User: A phenylalanine sits one residue from the end of my target sequence, in the site an antibody Fv is meant to cover. The target is an HTH LytTR-type domain-containing protein from Spirosomataceae, possibly just one domain of it.

Target: MHKLRKNEPNEIIYLKADSNYTIFEFTNGEKDISGFTLKHHQEKPELKGFLRVNRAYLLNPKYIDRIIKQDSTFDIRLSDGTKTKVSRRRLQTIIPRAEKYSLFG

Starting Fv: VH: QVQLVQSGAEVKKPGSSVKVSCKSSGGSDNVQESSWVRQAPGQGLDWMGGISFIFGGTAYAQKFQGRVTISADIFSNTAYMELNSLTSEDTAVYFCARLERDGDNYYMDVWGQGTTVTVSS VL: QSALTQPPAVSGTPGQRVTISCSGSDSLLGVSDVNWYQQFPGTAPKLLIYSNNKRPSVVPDRFSGSKSGTSASLAISGLQSEDEAEYYCAALDPSLKIFVFGGGTQLTVL

Structure prediction before any mutation:
């Protein structure tokens, strides 16, 4: 089990499912790898504010730079330039939890 | 390459309202937040207000509070600014601008061409 | 009476280095980054400098910015006649979620 350091959740940009592993992406460019699923990490109290946007990504809303409308989907851009897709249905479930990180709400 | 294209010039009478549109086109990225800034003849830039397209939140400068309404349609990538109860002091060029983010800082990285609104009797 | 104070005018000759100052309160420039915009007559403003000292790739490197405490400065080295324009500093008031522009500085190239 990956054990988070003090204040480490604020340093995490996102968690990503990759085959049998979960990858942690940090603000300093470092990565960690966990043998536990993305769902397992999502249930941890220290990651409670994080947003599950698809099967592959659990995002720290603090690092959402932009939500980009495409034709039939939305992209979420993170502070490191990473983009990931979110369906309209799932966006509706995350909007209330993400709005405090936008400039005007 | 993102471009912001605003609606055309308007001539209005005192007491009326004006609604200016600002459509984002080009590039793959849509506008998430935008601002409206006006400039009276020979004067500086005067921030009016802004909006989040996705979340719908707005903020307005105190000077315009109660007279301005900013709205957006994310599906058409268009923002609107409506200013009511016009006087001759509202004669100005009205700009829309896209807000971009760098950490905790926000800045206006793309500007529309401006819309001249003339208020005269 | 902007919360950001700029000189109304500065001038220089071609090849000189000129600076344009921008000062504000602790509650504004003490906590927020400064952005700079350039405006030619009859045109929309353009982003020149963001986040105190960052320059978009399309902006020549003779433009630079800095911020120390509650004061910010835009510097133009190797001044050219096409730099004659109005220059605005701006900052976000994070508590009110509003933007403040300086009064603008007219740069004249003699």
């Amino acid at each position: 089990m990956h054990k988070l350091r003090k204040n480490e959740p604020n340093e995490i940009i996102y968690l990503k499912a990759d085959s049998n592993y979960t990858i942690f992406e940090f603000t300093n460019g470092e990565k960690d790898i966990s043998g536990f699923t993305l769902k397992h990490h999502q249930e941890k109290p220290e990651l409670k504010g994080f947003l599950r946007v698809n099967r592959a990504y659990l995002l720290n809303p603090k690092y959402i730079d932009r939500i980009i409308k495409q034709d039939s989907t939305f992209d979420i851009r993170l502070s490191d330039g990473t983009k990931t897709k979110v369906s309209r249905r799932r966006l509706q479930t995350i909007i209330p939890r993400a709005e405090k990180y936008s400039l005007f709400g | 390459q993102v471009q912001l294209v605003q609606s055309g010039a308007e001539v209005k009478k005192p007491g009326s309202s004006v609604k200016v549109s600002c459509k984002s086109s080009g590039g793959s990225d849509n506008v998430q937040e935008s601002s409206w800034v006006r400039q009276a003849p020979g004067q500086g830039l005067d921030w009016m207000g802004g909006i989040s397209f996705i979340f719908g939140g707005t903020a307005y400068a105190q000077k315009f509070q109660g007279r301005v309404t900013i709205s957006a349609d994310i599906f058409s990538n268009t923002a609107y600014m409506e200013l009511n109860s016009l006087t001759s002091e509202d004669t100005a060029v009205y700009f829309c601008a896209r807000l971009e983010r760098d950490g905790d800082n926000y800045y206006m990285d793309v500007w529309g061409q401006g819309t001249t609104v003339t208020v005269s009797s | 009476q902007s919360a950001l104070t700029q000189p109304p005018a500065v001038s220089g000759t071609p090849g000189q280095r000129v600076t344009i100052s921008c000062s504000g309160s602790d509650s504004l420039l003490g906590v927020s980054d400064v952005n700079w915009y350039q405006q030619f007559p009859g045109t929309a403003p353009k982003l020149l400098i963001y986040s105190n000292n960052k320059r978009p790739s399309v902006v020549p490197d003779r433009f630079s910015g800095s911020k120390s405490g509650t004061s910010a400065s835009l510097a133009i080295s190797g001044l050219q006649s096409e730099d004659e324009a109005e220059y605005y500093c701006a900052a976000l008031d994070p508590s009110l979620k509003i933007f403040v522009f300086g009064g603008g500085t007219q740069l004249t190239v003699l």

How do they meet?

Expert: That phenylalanine is target F104, and it lies against HC E33, W47, A59 and L99. Its neighbour L103 meets HC Y106 and LC L92, K97 and F99, while the heavy-chain loops also reach the target strand running from D65 to K69. HC and LC mark the binder's heavy and light chains, each numbered sequentially. Every structure and binding outcome here is computed, and none is measured.

User: Choose one label for HC I51P: beneficial, detrimental or neutral.

Expert: Detrimental, and strongly so in the prediction. HC I51, in CDR-H2, only grazes target F104, yet the proline candidate cannot be placed reliably on the target. Proline removes a backbone NH and restricts the chain, so it may distort the support for this loop. The starting design remains the current lead.

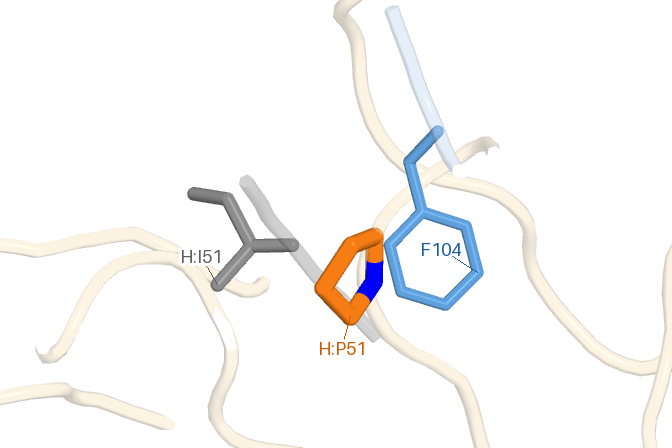
HC I51P is laid onto the earlier design's pose beside target F104, with the old side chain gray, the new one orange and the target blue. These views use one predicted model apiece and draw its polar contacts as dashes; some don't hold up in repeat predictions, and the text doesn't count them.

User: Is binding impaired by HC Q32W?

Expert: Yes, it is predicted to be impaired. In CDR-H1, HC Q32 rests against target R66 and hydrogen bonds to the backbone of I67. With tryptophan, no dependable binding arrangement emerges. The large, rigid ring probably fits poorly this close to the strand, and the change is dropped.

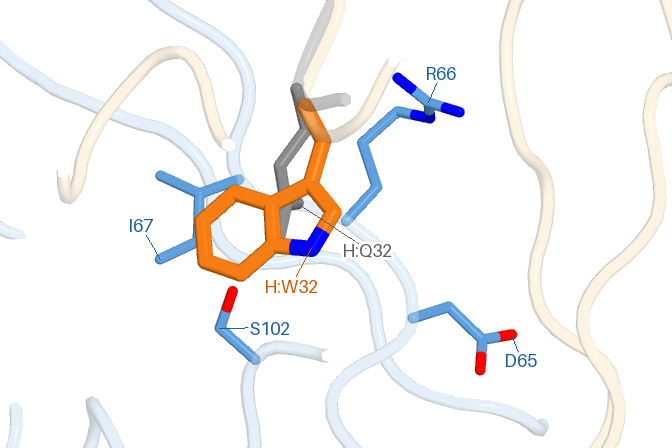
HC Q32W is shown with target D65, R66, I67 and S102.

User: Tell me whether HC E100D affects how the Fv binds.

Expert: It doesn't appear to, as modelled. Either acid at this CDR-H3 position forms salt bridges with target R66 and R77, suggesting that charge matters more here than the extra methylene. HC D29 also picks up contact with target I68, but with no overall gain, the current lead keeps its glutamate.

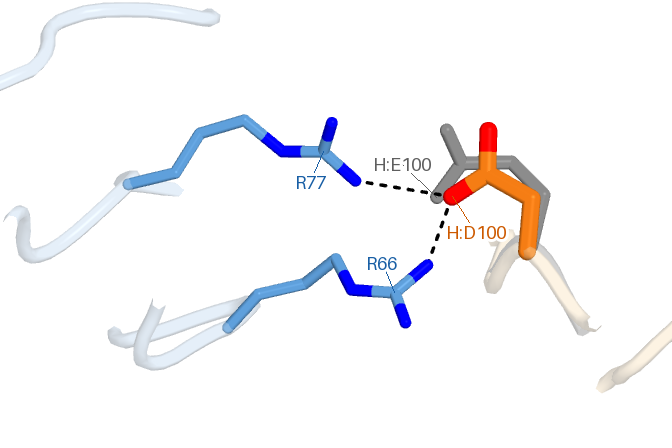
HC E100D is shown with target R66 and R77.

User: Is binding preserved in the LC L92I candidate?

Expert: No, predicted binding is reduced. LC L92, in CDR-L3, sits against target L103, and the isoleucine candidate has no trustworthy pose. Isoleucine is similarly hydrophobic but branches nearer the backbone, so shape seems to matter at this spot. Leucine stays.

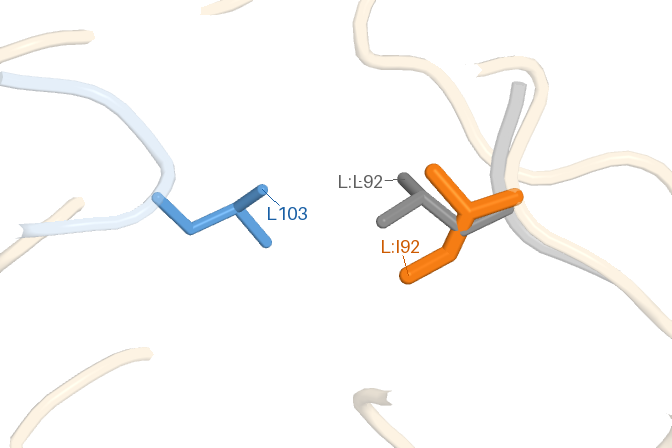
LC L92I is laid onto the earlier design's pose beside target L103.

User: Is HC R101K beneficial, detrimental or neutral?

Expert: Beneficial, by the prediction. The arginine in CDR-H3 only brushes target I64, D65 and Y101. Lysine forms a salt bridge with target D65, hydrogen bonds to its backbone and lies against R66. The charge is unchanged, so the compact amino group plausibly fits where the broad guanidinium does not. This candidate becomes the current lead.

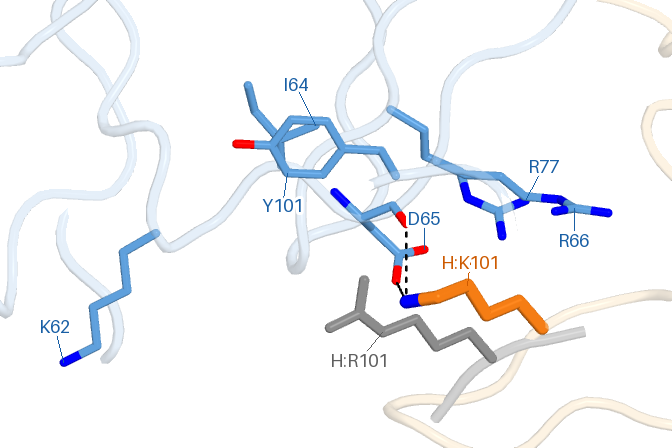
HC R101K is shown with target K62, I64, D65, R66, R77 and Y101.

User: Does HC Q32D impair binding?

Expert: Yes, severely in the computed result. In the current lead, HC Q32 lies along target R66, I68 and K69 and hydrogen bonds to the K69 backbone. Aspartate merely skims target R66, I67 and S102, and HC I54 loses target K69. New hydrophobic contacts from HC F55 and I74 do not compensate. With these neighbours, the shorter side chain seems unable to hold the strand, so the change is set aside.

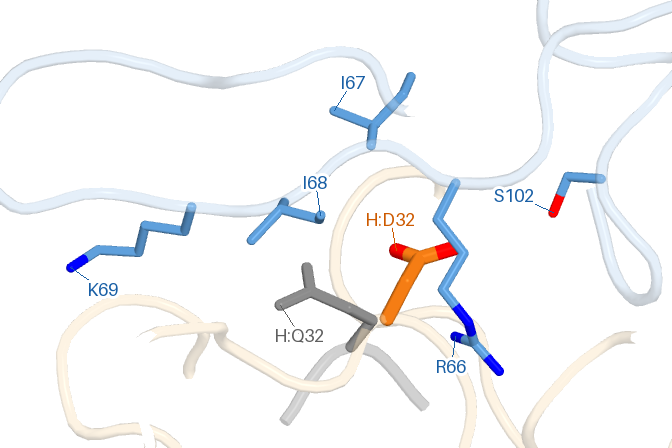
HC Q32D is shown with target R66, I67, I68, K69 and S102.

User: Does HC D29L affect binding?

Expert: It seems to: predicted binding weakens. HC D29, in CDR-H1, touches target I68 and pairs with K83, though it sits near the like charge of D75. Leucine trades these for a backbone hydrogen bond with target K69, while HC N30 and Q32 lose theirs to that residue and HC Q32 moves toward target I67. Losing the salt bridge probably costs more than relieving the repulsion gains. Aspartate stays.

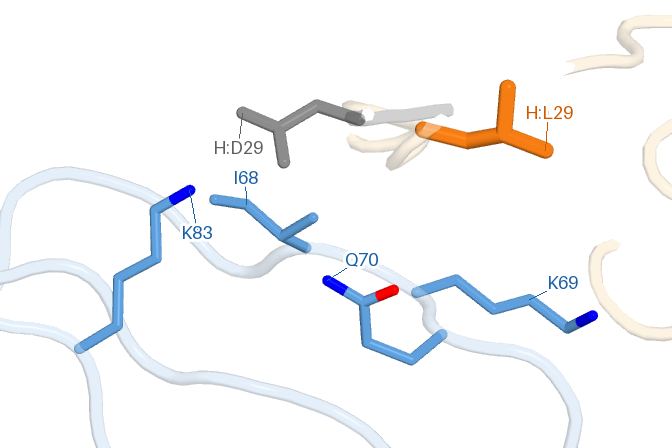
HC D29L is shown with target I68, K69, Q70 and K83.

User: Is binding preserved with HC N30Q, Q32M, S34W and T58L together?

Expert: No, it is expected to fall. In CDR-H1, HC positions 30 and 32 give up their hydrogen bonds to target K69. The new glutamine meets target I67 and F74, the methionine rests on R66 and I67, and the tryptophan hardly reaches F104, like the serine before it. HC L58, in CDR-H2, gains a backbone hydrogen bond with target F104, but HC E33 loses its bond to target L103. No single change can be blamed, and none is kept.

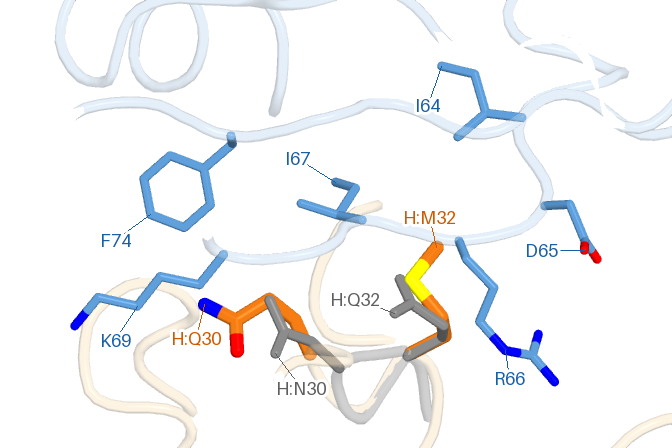
HC Q32M and N30Q are shown with target I64, D65, R66, I67, K69 and F74, with the old binder laid onto the new pose.

User: Which label fits HC I51T: beneficial, detrimental or neutral?

Expert: Detrimental, as modelled. Threonine, like isoleucine, scarcely contacts target F104, but the Fv shifts. HC T58 gains a backbone bond with target F104, while HC D29 loses its salt bridge to target K83, HC N30 loses its bond to target K69, and HC R98 nears the like-charged target R66. Together with the proline result, this suggests that isoleucine supports the loop from within. It is retained.

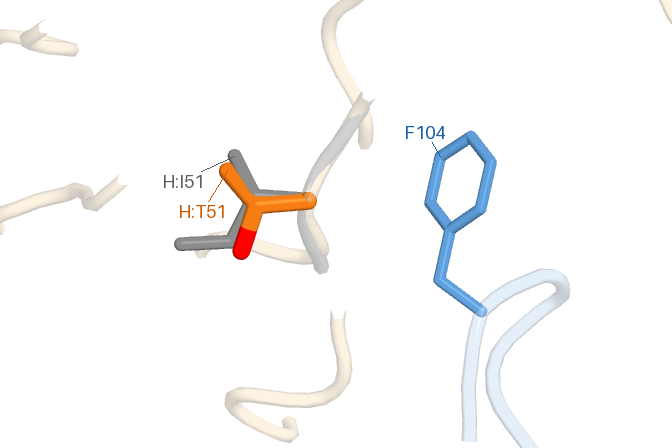
HC I51T is shown with target F104, with the old binder laid onto the new pose.

User: Is binding impaired by HC R98D?

Expert: Not at all; it is predicted to be enhanced. Neither residue at this CDR-H3 position makes a steady target contact, so direct contacts don't explain the gain. Elsewhere, HC N30 adds hydrogen bonds to target Q70 and D71, while HC K101 loses its salt bridge to target D65 and its packing with R66, and HC I54 leaves target I67. Reversing a positive charge may suit this basic stretch of the target. This is now the current lead.

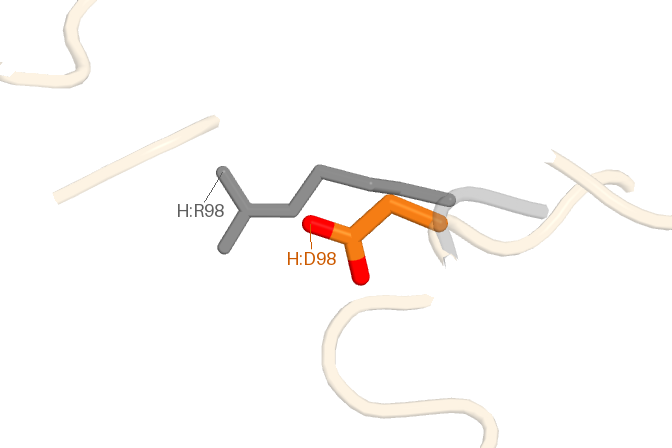
HC R98D is shown with no target residue close enough to be drawn.

User: Tell me whether combining HC N30G, Q32D, I54T and G103A affects binding.

Expert: It seems to: computed binding improves. HC G30 bonds through its backbone to target R66, replacing the asparagine's bonds to K69, Q70 and D71. HC D32 stays against target R66 and bonds to the backbone of I67 instead of K69. In CDR-H2, HC T54 keeps target F74, leaves K69 and also bonds to the I67 backbone. In CDR-H3, HC A103 meets target K62, where glycine only grazed D65. Salt bridges also appear from HC D29 to target R77 and from HC D98 to target R66.

HC Q32D is strongly unfavorable alone in an earlier lead, so its effect apparently depends on its surroundings. The credit belongs to the set, which is carried forward whole.

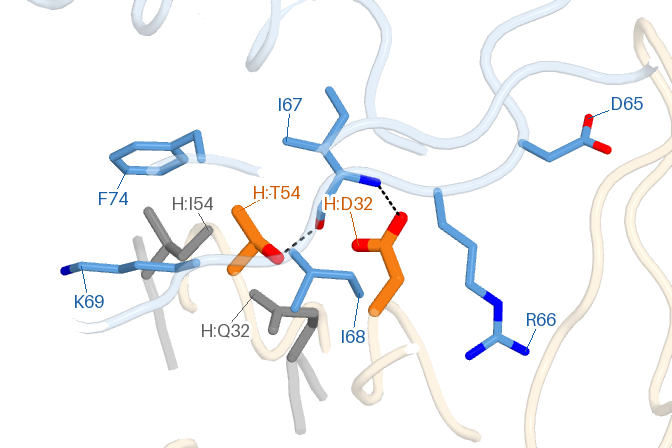
HC Q32D and I54T are shown with target D65, R66, I67, I68, K69 and F74.

User: Does the HC K101L candidate preserve binding?

Expert: No, predicted binding drops sharply. In the current lead, HC K101 hydrogen bonds to the backbone of target P61, K62 and I64. Leucine's side chain cannot donate such bonds, and no convincing complex emerges. Since arginine also fares worse, this spot seems to suit a compact, charged donor. Lysine stays.

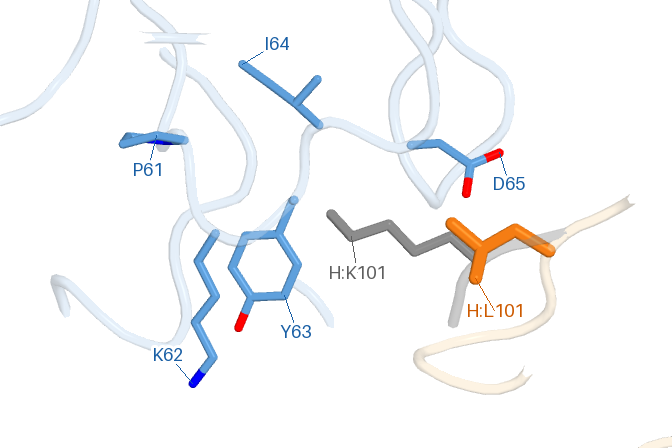
HC K101L is shown with target P61, K62, Y63, I64 and D65.

User: Would you call HC G50M beneficial, detrimental or neutral?

Expert: Detrimental, by a wide predicted margin. HC G50, at the start of CDR-H2, makes only glancing contact with target F104, and the methionine candidate finds no reliable pose. Glycine may leave room for the ring that a long side chain would fill. The current lead is unchanged.

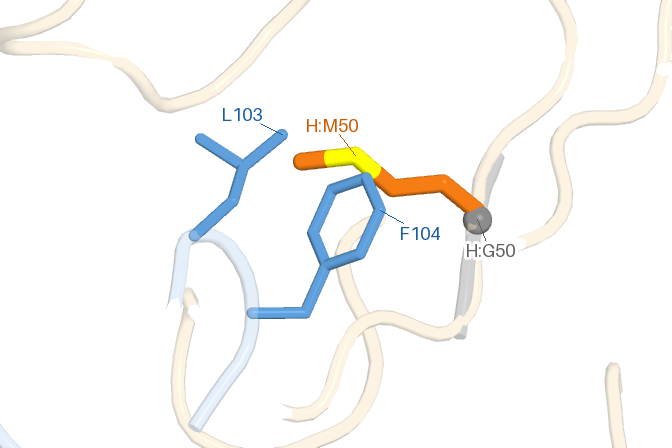
HC G50M is laid onto the earlier design's pose beside target L103 and F104.

User: Does HC G50N impair binding?

Expert: Yes, heavily, according to the prediction. Glycine's light touch on target F104 again gives way to an uncertain pose. A smaller, polar side chain failing too points to a need for space or for glycine's backbone freedom. Glycine is kept.

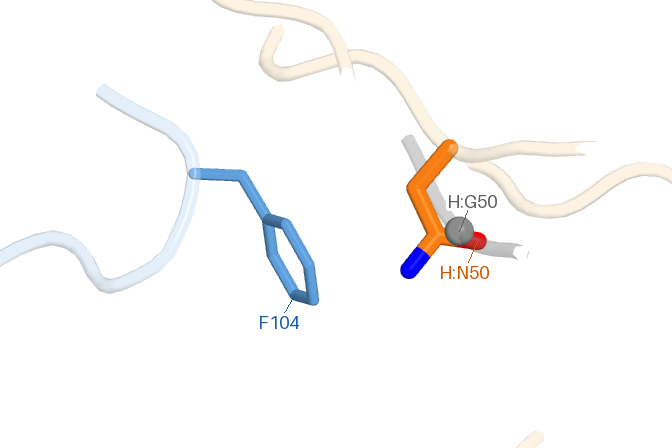
HC G50N is shown with target F104.

User: Does HC Y106F make a difference to binding?

Expert: It doesn't appear to in the prediction. Either ring at this CDR-H3 position rests on target L103, so the hydroxyl looks dispensable. HC E33 and F55 gain contact with target S102 and I95, respectively, while HC D104 loses its salt bridge to target K62. The current lead keeps tyrosine.

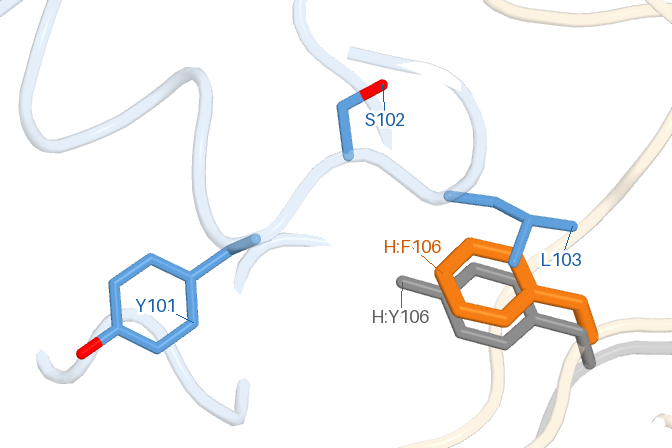
HC Y106F is shown with target Y101, S102 and L103.

User: Which design comes out best overall?

Expert: The one carrying HC N30G, Q32D, I54T, R98D, R101K and G103A. It is predicted to bind far better than the start, with a confidently modelled interface.

Final Fv: VH: QVQLVQSGAEVKKPGSSVKVSCKSSGGSDGVDESSWVRQAPGQGLDWMGGISFTFGGTAYAQKFQGRVTISADIFSNTAYMELNSLTSEDTAVYFCADLEKDADNYYMDVWGQGTTVTVSS VL: QSALTQPPAVSGTPGQRVTISCSGSDSLLGVSDVNWYQQFPGTAPKLLIYSNNKRPSVVPDRFSGSKSGTSASLAISGLQSEDEAEYYCAALDPSLKIFVFGGGTQLTVL

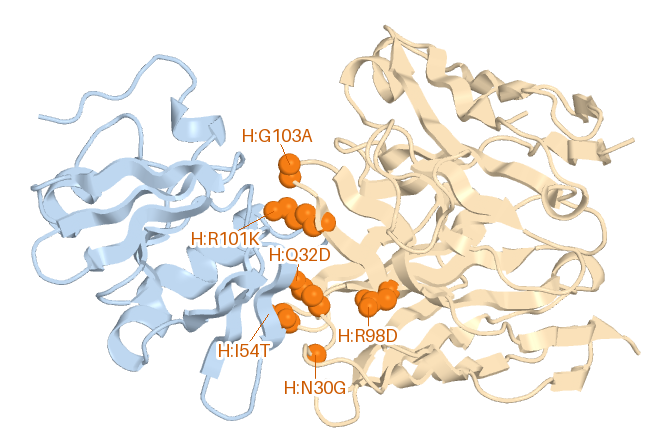
The whole final complex is shown with the target pale blue, the binder pale orange and the side chains that differ from the start as orange spheres.

User: What does this target want from a binder?

Expert: The predictions favor a closely fitted hydrophobic cradle for its tail: HC W47, A59 and L99 around target F104, and LC L92, LC F99 and an aromatic ring at HC 106 around target L103. HC E33, HC G57 and LC K97 hydrogen bond to the tail's backbone, while HC F55 covers target I67, A98 and E99.

Along the strands, they favor acids at HC 29, 98 and 100 facing target R66, R77 and K83, with either acid serving at HC 100. Lysine at HC 101 supplies hydrogen bonds to the backbone around target K62. Small residues at HC 30, 32, 54 and 103 are favored as a group, with HC D32 and T54 bonding to the target I67 backbone.

They disfavor replacing HC G50 or I51, slight as their contacts are, and putting isoleucine at LC 92 or leucine at HC 29 or 101. At HC 32, they argue against tryptophan, and against aspartate without its accompanying changes.